The target is a Sel1 domain repeat-containing protein from Chlorobiaceae. Its site is a largely helical surface with adjoining loops and an acidic C-terminal tail, and the binder is a helical minibinder of 64 residues.

Target sequence: MMKKSVTFFFCLMLFFGTAIADSREKIEETQLKAEQGNAQAQNKLGVFYEIGLGINQDDREAVKWYRLAAEQGYAEAQFNLGEMYEEGRGVQQDKPTAKAWYREACKNGWECGCKKLKLMDDDDCG

Starting binder: MSEDEAIERLLRILKKARNKLAKSPEARELAKKRFEKALEEVEATDDPEEREAIVEKFYEEVMQ

Predicted structure:
């Protein structure tokens, strides 16, 4: 396959890489950045585990990565971690802890955290 | 909308739908396929307005 044509190989890499390999490359890149302490990458890796996107679904792993990002003040991860505690996914359900994380997310500019403190339903958390 | 912003919006849509997706393996697989297609379309265009349309279409497909 690799020996048939350099032109064919390049076409496959470009086209196939954008469709199939992108999620795997994105996961590997995200994991490296997350291990290096990048909070946005840690939050993304948490989402990959929570949904099972390109890797096996695992709520406990999602919580671990969300917590690392949340402890750095990353507001989206603070909100995501709050939801995990509220629903008892990957951790034992603990609504007081969820509320505390929503408060931190709100403080750090994530409006959905503020709305969770007032309302449980927010259409703008897209 | 930049390419990175569109990708972040696609991920947030999947997360918002997580309870629905967790209840149905069929819905989960369909949403993953639609996500992959939306990602490909976002990466294929330079037009910020087209990216916004792609994200909105994905939202409609997943949340309905």

Nothing here comes from an assay: a model predicts every structure and every effect on binding.

Target residues are always marked as such, and all others belong to the binder. At the start, helix 1 makes salt bridges from E8 to target K44, R12 to target E76, K15 to target E83, and R18 to target E50, E83 and E87. K16 reaches the target's tail, L11 rests on target F48, and L14 meets target L53. From helix 2, K32 and F35 contact the loop holding target G52 and L53.

Each design is made from and compared with the template, the best binder so far, which begins as the starting sequence.

## Design 1

Problem: What does the charge reversal K16->E in helix 1 do?

Solution: Predicted affinity decreases. K16 donates a hydrogen bond to the backbone of target D123, whereas the variant cannot be placed reliably. Glutamate cannot donate that bond and is probably repelled by the acidic tail. The template keeps K16.

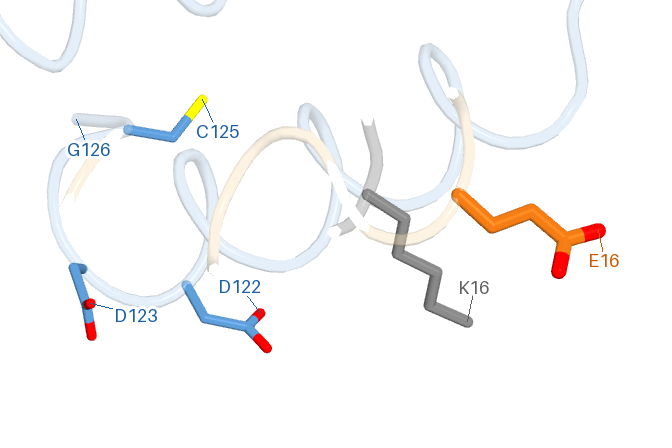
K16->E beside target D122, D123, C125 and G126, with the old side chain in gray, the new one in orange and target residues in blue. Throughout, dashed lines are the polar contacts of just the one model drawn; only those that persist from model to model count as bonds in the text.

## Design 2

Problem: How does the binder fare with E40->A in helix 2?

Solution: Predicted affinity is about the same. E40 only grazes target A19, and alanine rests against target F15 instead. This small nonpolar contact brings no evident benefit, so the template stays.

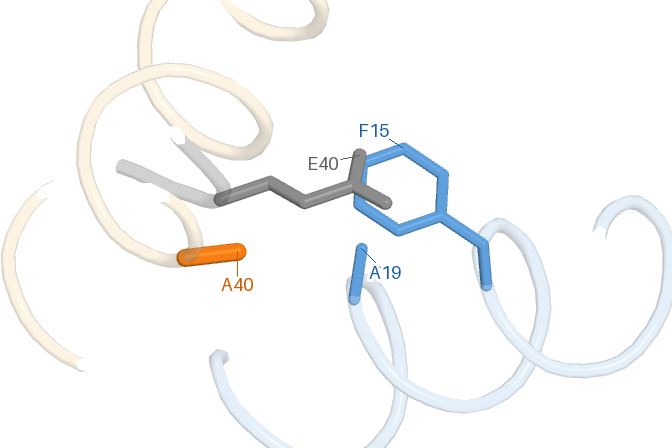
E40->A near target F15 and A19.

## Design 3

Problem: What follows from K32->N in helix 2?

Solution: Little change in binding is expected. K32 hydrogen-bonds to the backbone of target G52, while the shorter asparagine just brushes target I51 and G52. Elsewhere, L14 gains contact with target I51, and R18 loses its salt bridges to target E50 and E87. These changes may offset each other or simply matter little. The substitution is not kept.

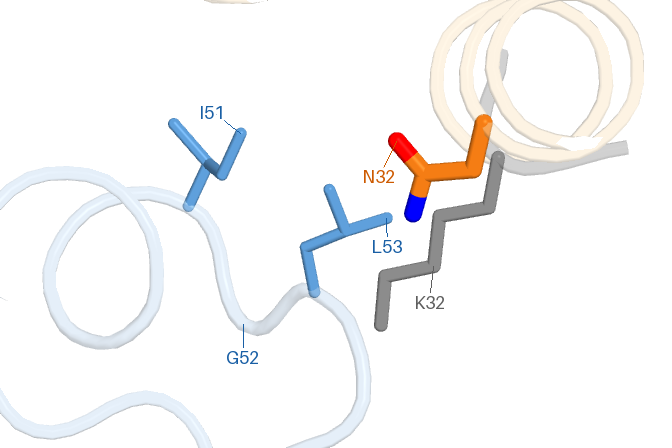
K32->N beside target I51, G52 and L53.

## Design 4

Problem: What happens when R12->K in helix 1 is paired with F35->I in helix 2?

Solution: The pair is expected to hurt binding. In the template, R12 forms a salt bridge with target E76 and lies against target W110, while F35 rests on target L53. The variant has no dependable pose. Charge and nonpolar character are preserved, so side-chain shape may matter, but neither substitution can be blamed alone. Both are dropped.

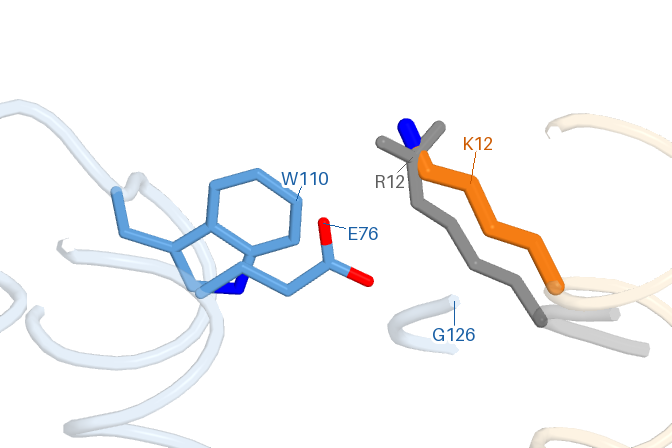
R12->K with target E76, W110 and G126.

## Design 5

Problem: Does E40->T in helix 2 alter predicted binding?

Solution: Yes, predicted affinity is lower, and the template stands. E40 has only a glancing contact with target A19, yet with threonine the binder's placement becomes uncertain. The contacts do not explain this. Since alanine is tolerated, one possibility is that the beta-branched threonine suits the helix less well.

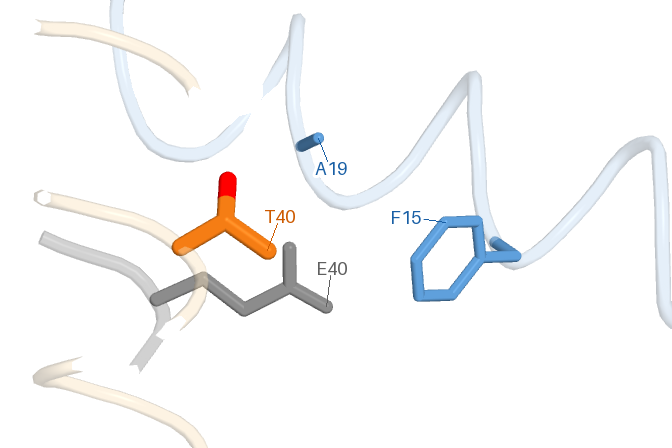
E40->T near target F15 and A19.

## Design 6

Problem: What is the joint effect of L14->Y and K16->V in helix 1?

Solution: Predicted affinity holds roughly level. Position 14 moves from target L53 to target I51, and position 16 trades its hydrogen bond to the backbone of target D123 for packing against target G126. The binder shifts: K15 meets target I51 and N19 hydrogen-bonds to target E50, while R18 lets go of target E50 and E87. Gains and losses seem to balance, and the template is unchanged.

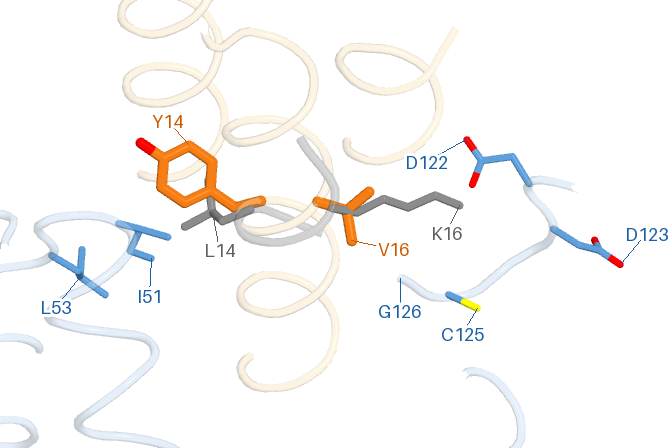
L14->Y and K16->V with target I51, L53, D123 and G126.

## Design 7

Problem: What does R12->T in helix 1 do?

Solution: It brings a predicted loss of affinity and is discarded. Arginine reaches target E76 and W110, but no convincing bound arrangement emerges with threonine. A short, neutral side chain probably can neither pair with the carboxylate nor cover the indole ring.

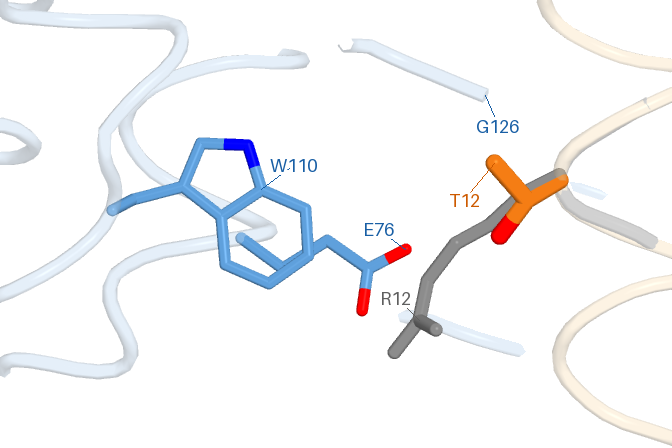
R12->T laid onto the template's pose, with target E76, W110 and G126.

## Design 8

Problem: How do R9->A and R12->Y, both in helix 1, perform together?

Solution: Predicted affinity decreases, and neither is kept. R9 has no lasting contact with the target, whereas R12 engages target E76 and W110. The variant's pose is unresolved. Losing the salt bridge is the likelier cause, given the result with threonine, although a contribution from R9->A cannot be excluded.

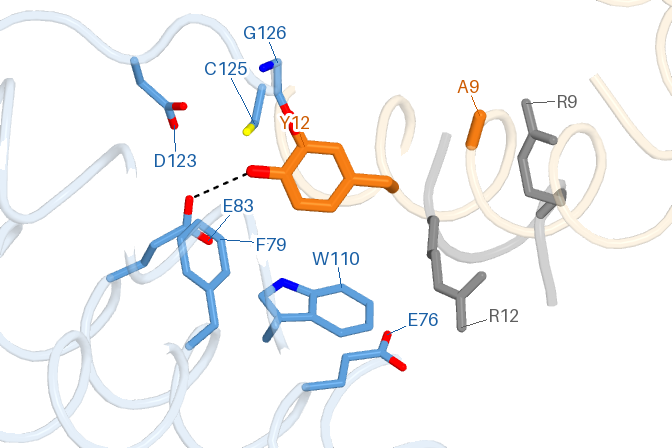
R9->A and R12->Y with target residues including E76, F79, E83 and W110.

## Design 9

Problem: What is the consequence of K15->D in helix 1?

Solution: This substitution is expected to hurt. K15 lies against target N80, hydrogen-bonds to it and forms a salt bridge with target E83. With aspartate, the model finds no trustworthy pose. A short acidic side chain would plausibly fall short of the amide and repel the glutamate. K15 stays.

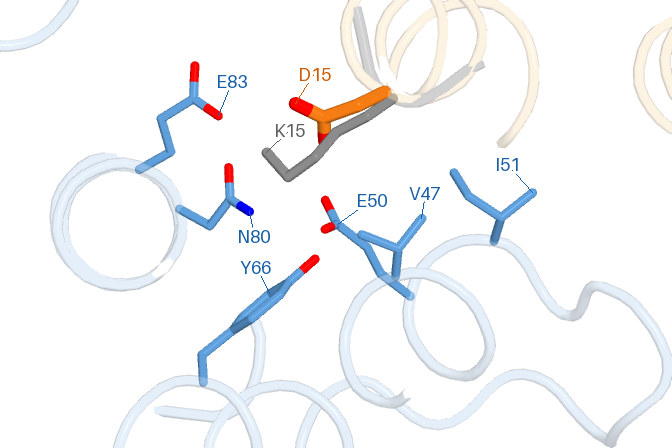
K15->D laid onto the template's pose, with target E50, Y66, N80 and E83.

## Design 10

Problem: What comes of combining E8->Q in helix 1 with F35->E in helix 2?

Solution: The result is a predicted loss, so the template remains. E8 hydrogen-bonds to target Q40 and pairs with target K44, and F35 covers target L53. The variant cannot be positioned with confidence. Glutamine removes the charge needed for a salt bridge, and glutamate puts a charge beside a leucine. Either or both could be responsible.

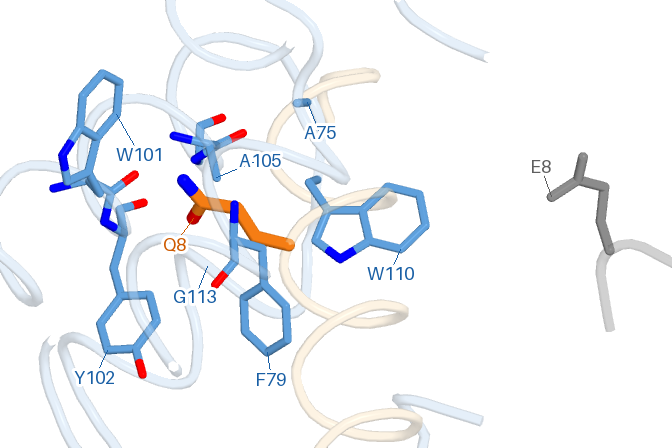
E8->Q laid onto the template's pose, with target residues including A75, F79, W101 and W110.

## Design 11

Problem: What do the neighbouring substitutions R18->I and N19->H in helix 1 do?

Solution: Predicted affinity increases greatly, and this design becomes the template. R18 has salt bridges to target E50, E83 and E87, but also presses against the like-charged target R89. Isoleucine settles on target I51 instead. N19 has no persistent partner, whereas histidine lies against target E50 and hydrogen-bonds to it.

L14 and K15 also gain packing against target I51, and K32 bonds to that residue's backbone. Relief of charge repulsion and a closer fit around target I51 may outweigh the lost salt bridges, though the credit belongs to the pair.

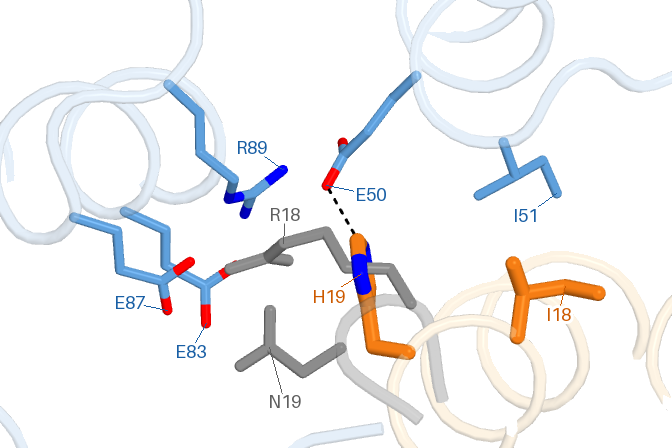
R18->I and N19->H with target E50, I51, E83, E87 and R89.

## Design 12

Problem: How does the new template respond to K16->L in helix 1?

Solution: Predicted affinity is lower. In this template K16 lies along target D123 and G126, while leucine only skims target C125 and G126. The acidic tail probably prefers a long, positive side chain. Valine's earlier tolerance comes with a second substitution and a shifted pose, which may mask a cost. Lysine is retained.

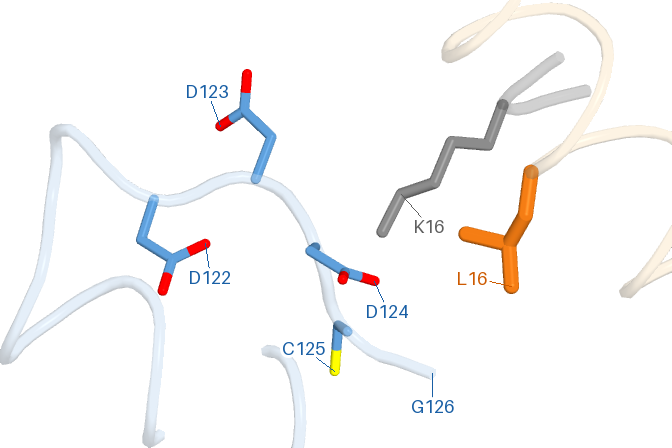
K16->L beside target D122 through G126.

## Design 13

Problem: What is the effect of F35->Y in helix 2?

Solution: There is a predicted gain in affinity, and Y35 joins the template. Both rings rest on target L53. Elsewhere, L11 gains contact with target K44, and K16 loses contact with target G126. The added hydroxyl has no identified partner, so the local contacts do not explain the gain; a subtle reseating of the binder may contribute.

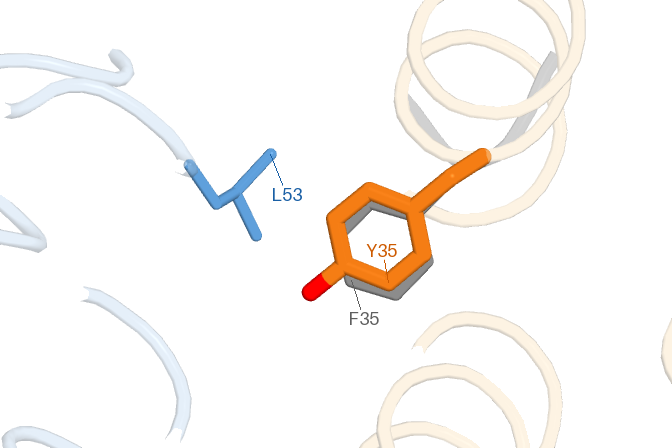
F35->Y beside target L53.

## Design 14

Problem: Does shortening a side chain with E8->D in helix 1 matter?

Solution: Predicted affinity is essentially unchanged. In the current template E8 hydrogen-bonds to target Q40. Aspartate preserves that bond and adds a salt bridge to target K44, which may be worth little where water competes for the charges. The template keeps E8.

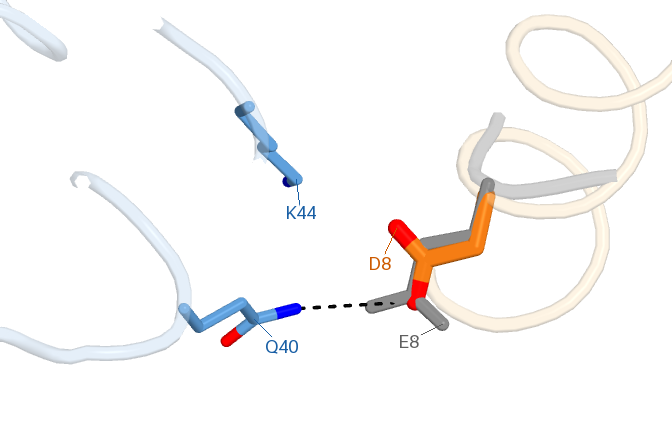
E8->D with target Q40 and K44.

## Design 15

Problem: What happens with I18->Y in helix 1?

Solution: The substitution is expected to help, and it is carried forward. Isoleucine and tyrosine both sit against target I51, so the partner is the same. The broad aromatic ring may cover it more fully, although the contacts alone do not establish why tyrosine is preferred.

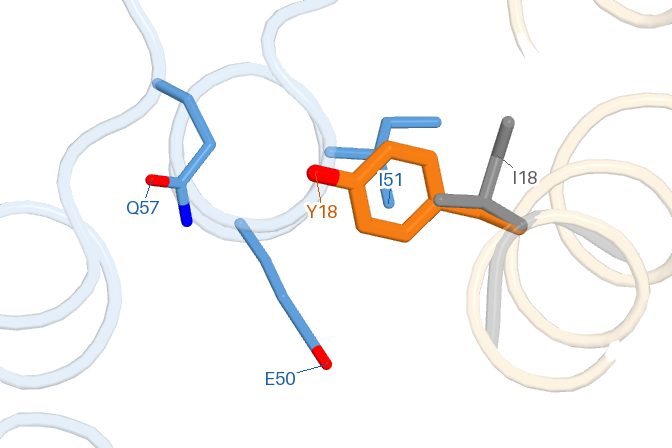
I18->Y with target E50, I51 and Q57.

## Design 16

Problem: How does R12->E in helix 1 affect the binder?

Solution: Predicted affinity decreases sharply. R12 packs against target E76 and W110 and forms a salt bridge with the former, while glutamate scarcely reaches target W110. K15 and H19 also lose their packing against target E50, and K16 loses its bond to the backbone of target D123. Replacing attraction with repulsion at target E76 probably unsettles much of the helix. R12 stays.

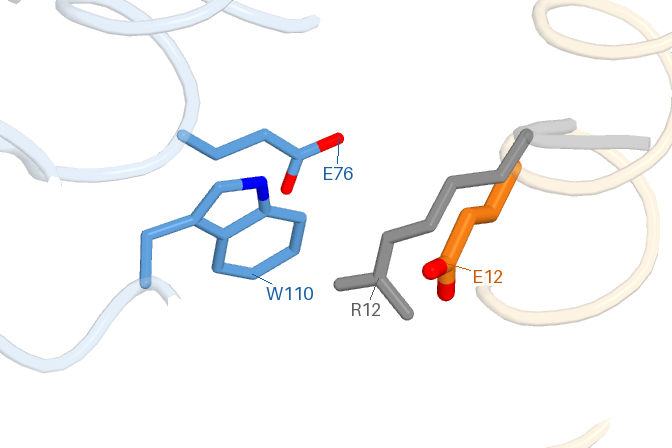
R12->E with target E76 and W110.

## Design 17

Problem: What results from K16->T together with Y18->I in helix 1?

Solution: Predicted affinity is lower, and both are set aside. K16 now hydrogen-bonds to the backbones of target D123 and C125, whereas threonine makes only faint contact with target G126. Position 18 stays on target I51. Undoing the gain from tyrosine could explain the loss by itself, so any added cost of releasing the tail is uncertain.

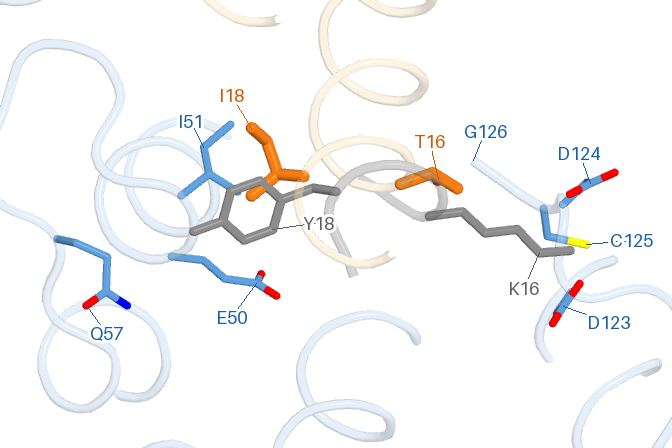
K16->T and Y18->I with target I51, D123, C125 and G126.

## Design 18

Problem: What does the larger side chain of L11->W do in helix 1?

Solution: It causes a large predicted loss, and L11 is retained. Tryptophan touches target K44, V47 and F48, just as leucine does. Farther along, however, R12 comes off target W110, K15 comes off target E50, and K16 loses its bond to target D123. The bulky ring probably wedges the helix away from the target.

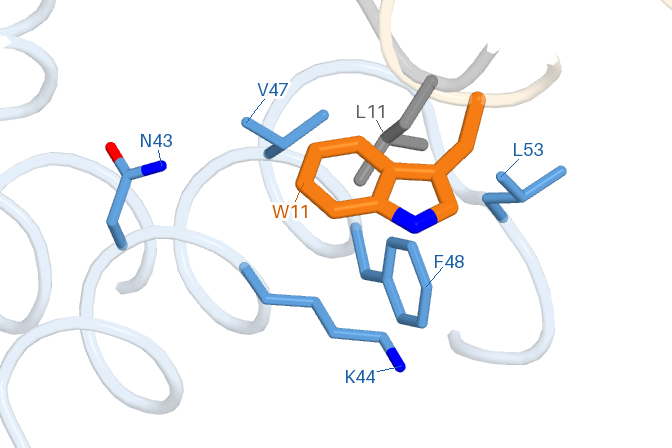
L11->W with target N43, K44, V47, F48 and L53.

## Design 19

Problem: How does K32->L in helix 2 turn out?

Solution: It is expected to hurt binding and is not adopted. K32 hydrogen-bonds to the backbones of target I51 and G52 and leans on target L53. Leucine cannot make those bonds and hardly reaches target L53. Asparagine's earlier tolerance suggests that a polar side chain suits this position, or that lysine matters more once it also engages target I51.

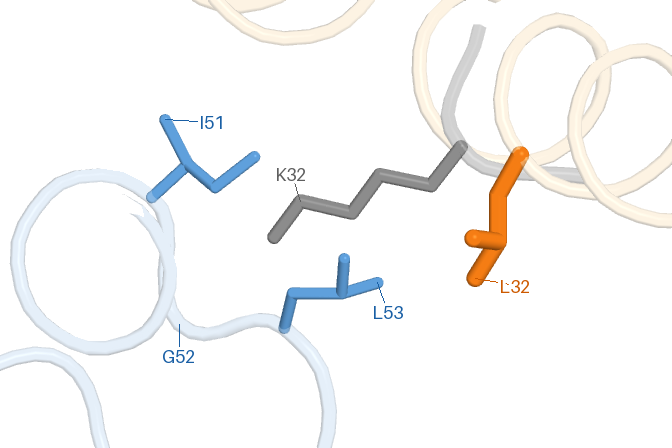
K32->L beside target I51, G52 and L53.

## What this target wants

The best binder is design 15, which carries R18->Y, N19->H and F35->Y relative to the start. Its predicted affinity is much higher than the starting binder's, and its interface is modelled with confidence.

Final binder: MSEDEAIERLLRILKKAYHKLAKSPEARELAKKRYEKALEEVEATDDPEEREAIVEKFYEEVMQ

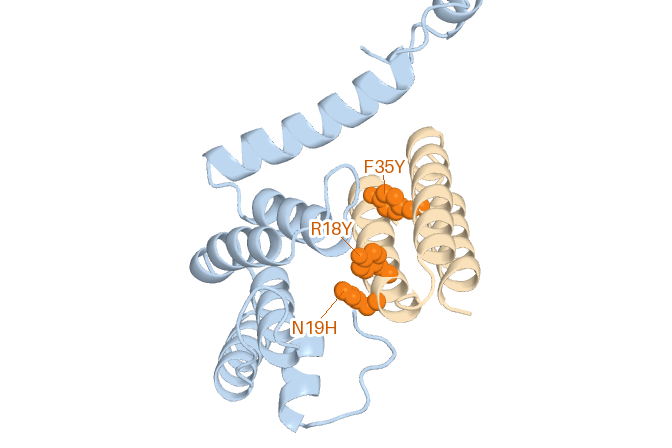
The whole final complex, with the target in pale blue, the binder in pale orange and side chains that differ from the start as orange spheres.

The predictions favor long, positive side chains along helix 1: arginine at 12 against target E76 and W110, lysine at 15 for target N80 and E83, and lysine at 16 for the acidic tail. Position 8, facing target Q40 and K44, accepts either glutamate or aspartate.

They also favor close packing around target I51 and L53, supplied by L14 and by tyrosines at 18 and 35, with K32 bonding to the nearby target backbone. Histidine at 19 hydrogen-bonds to target E50 and R89 in the final model, though its benefit is seen only together with the substitution at 18. Leucine at 11 appears well sized for target K44, V47 and F48.

The predictions argue against acidic residues at 12, 15 or 16, leucine at 16 or 32, threonine at 40 and tryptophan at 11. Every design that replaces R12 has lower predicted affinity. Overall, they favor a binder that keeps its positive charges opposite the target's acids and covers the nonpolar patch without crowding it.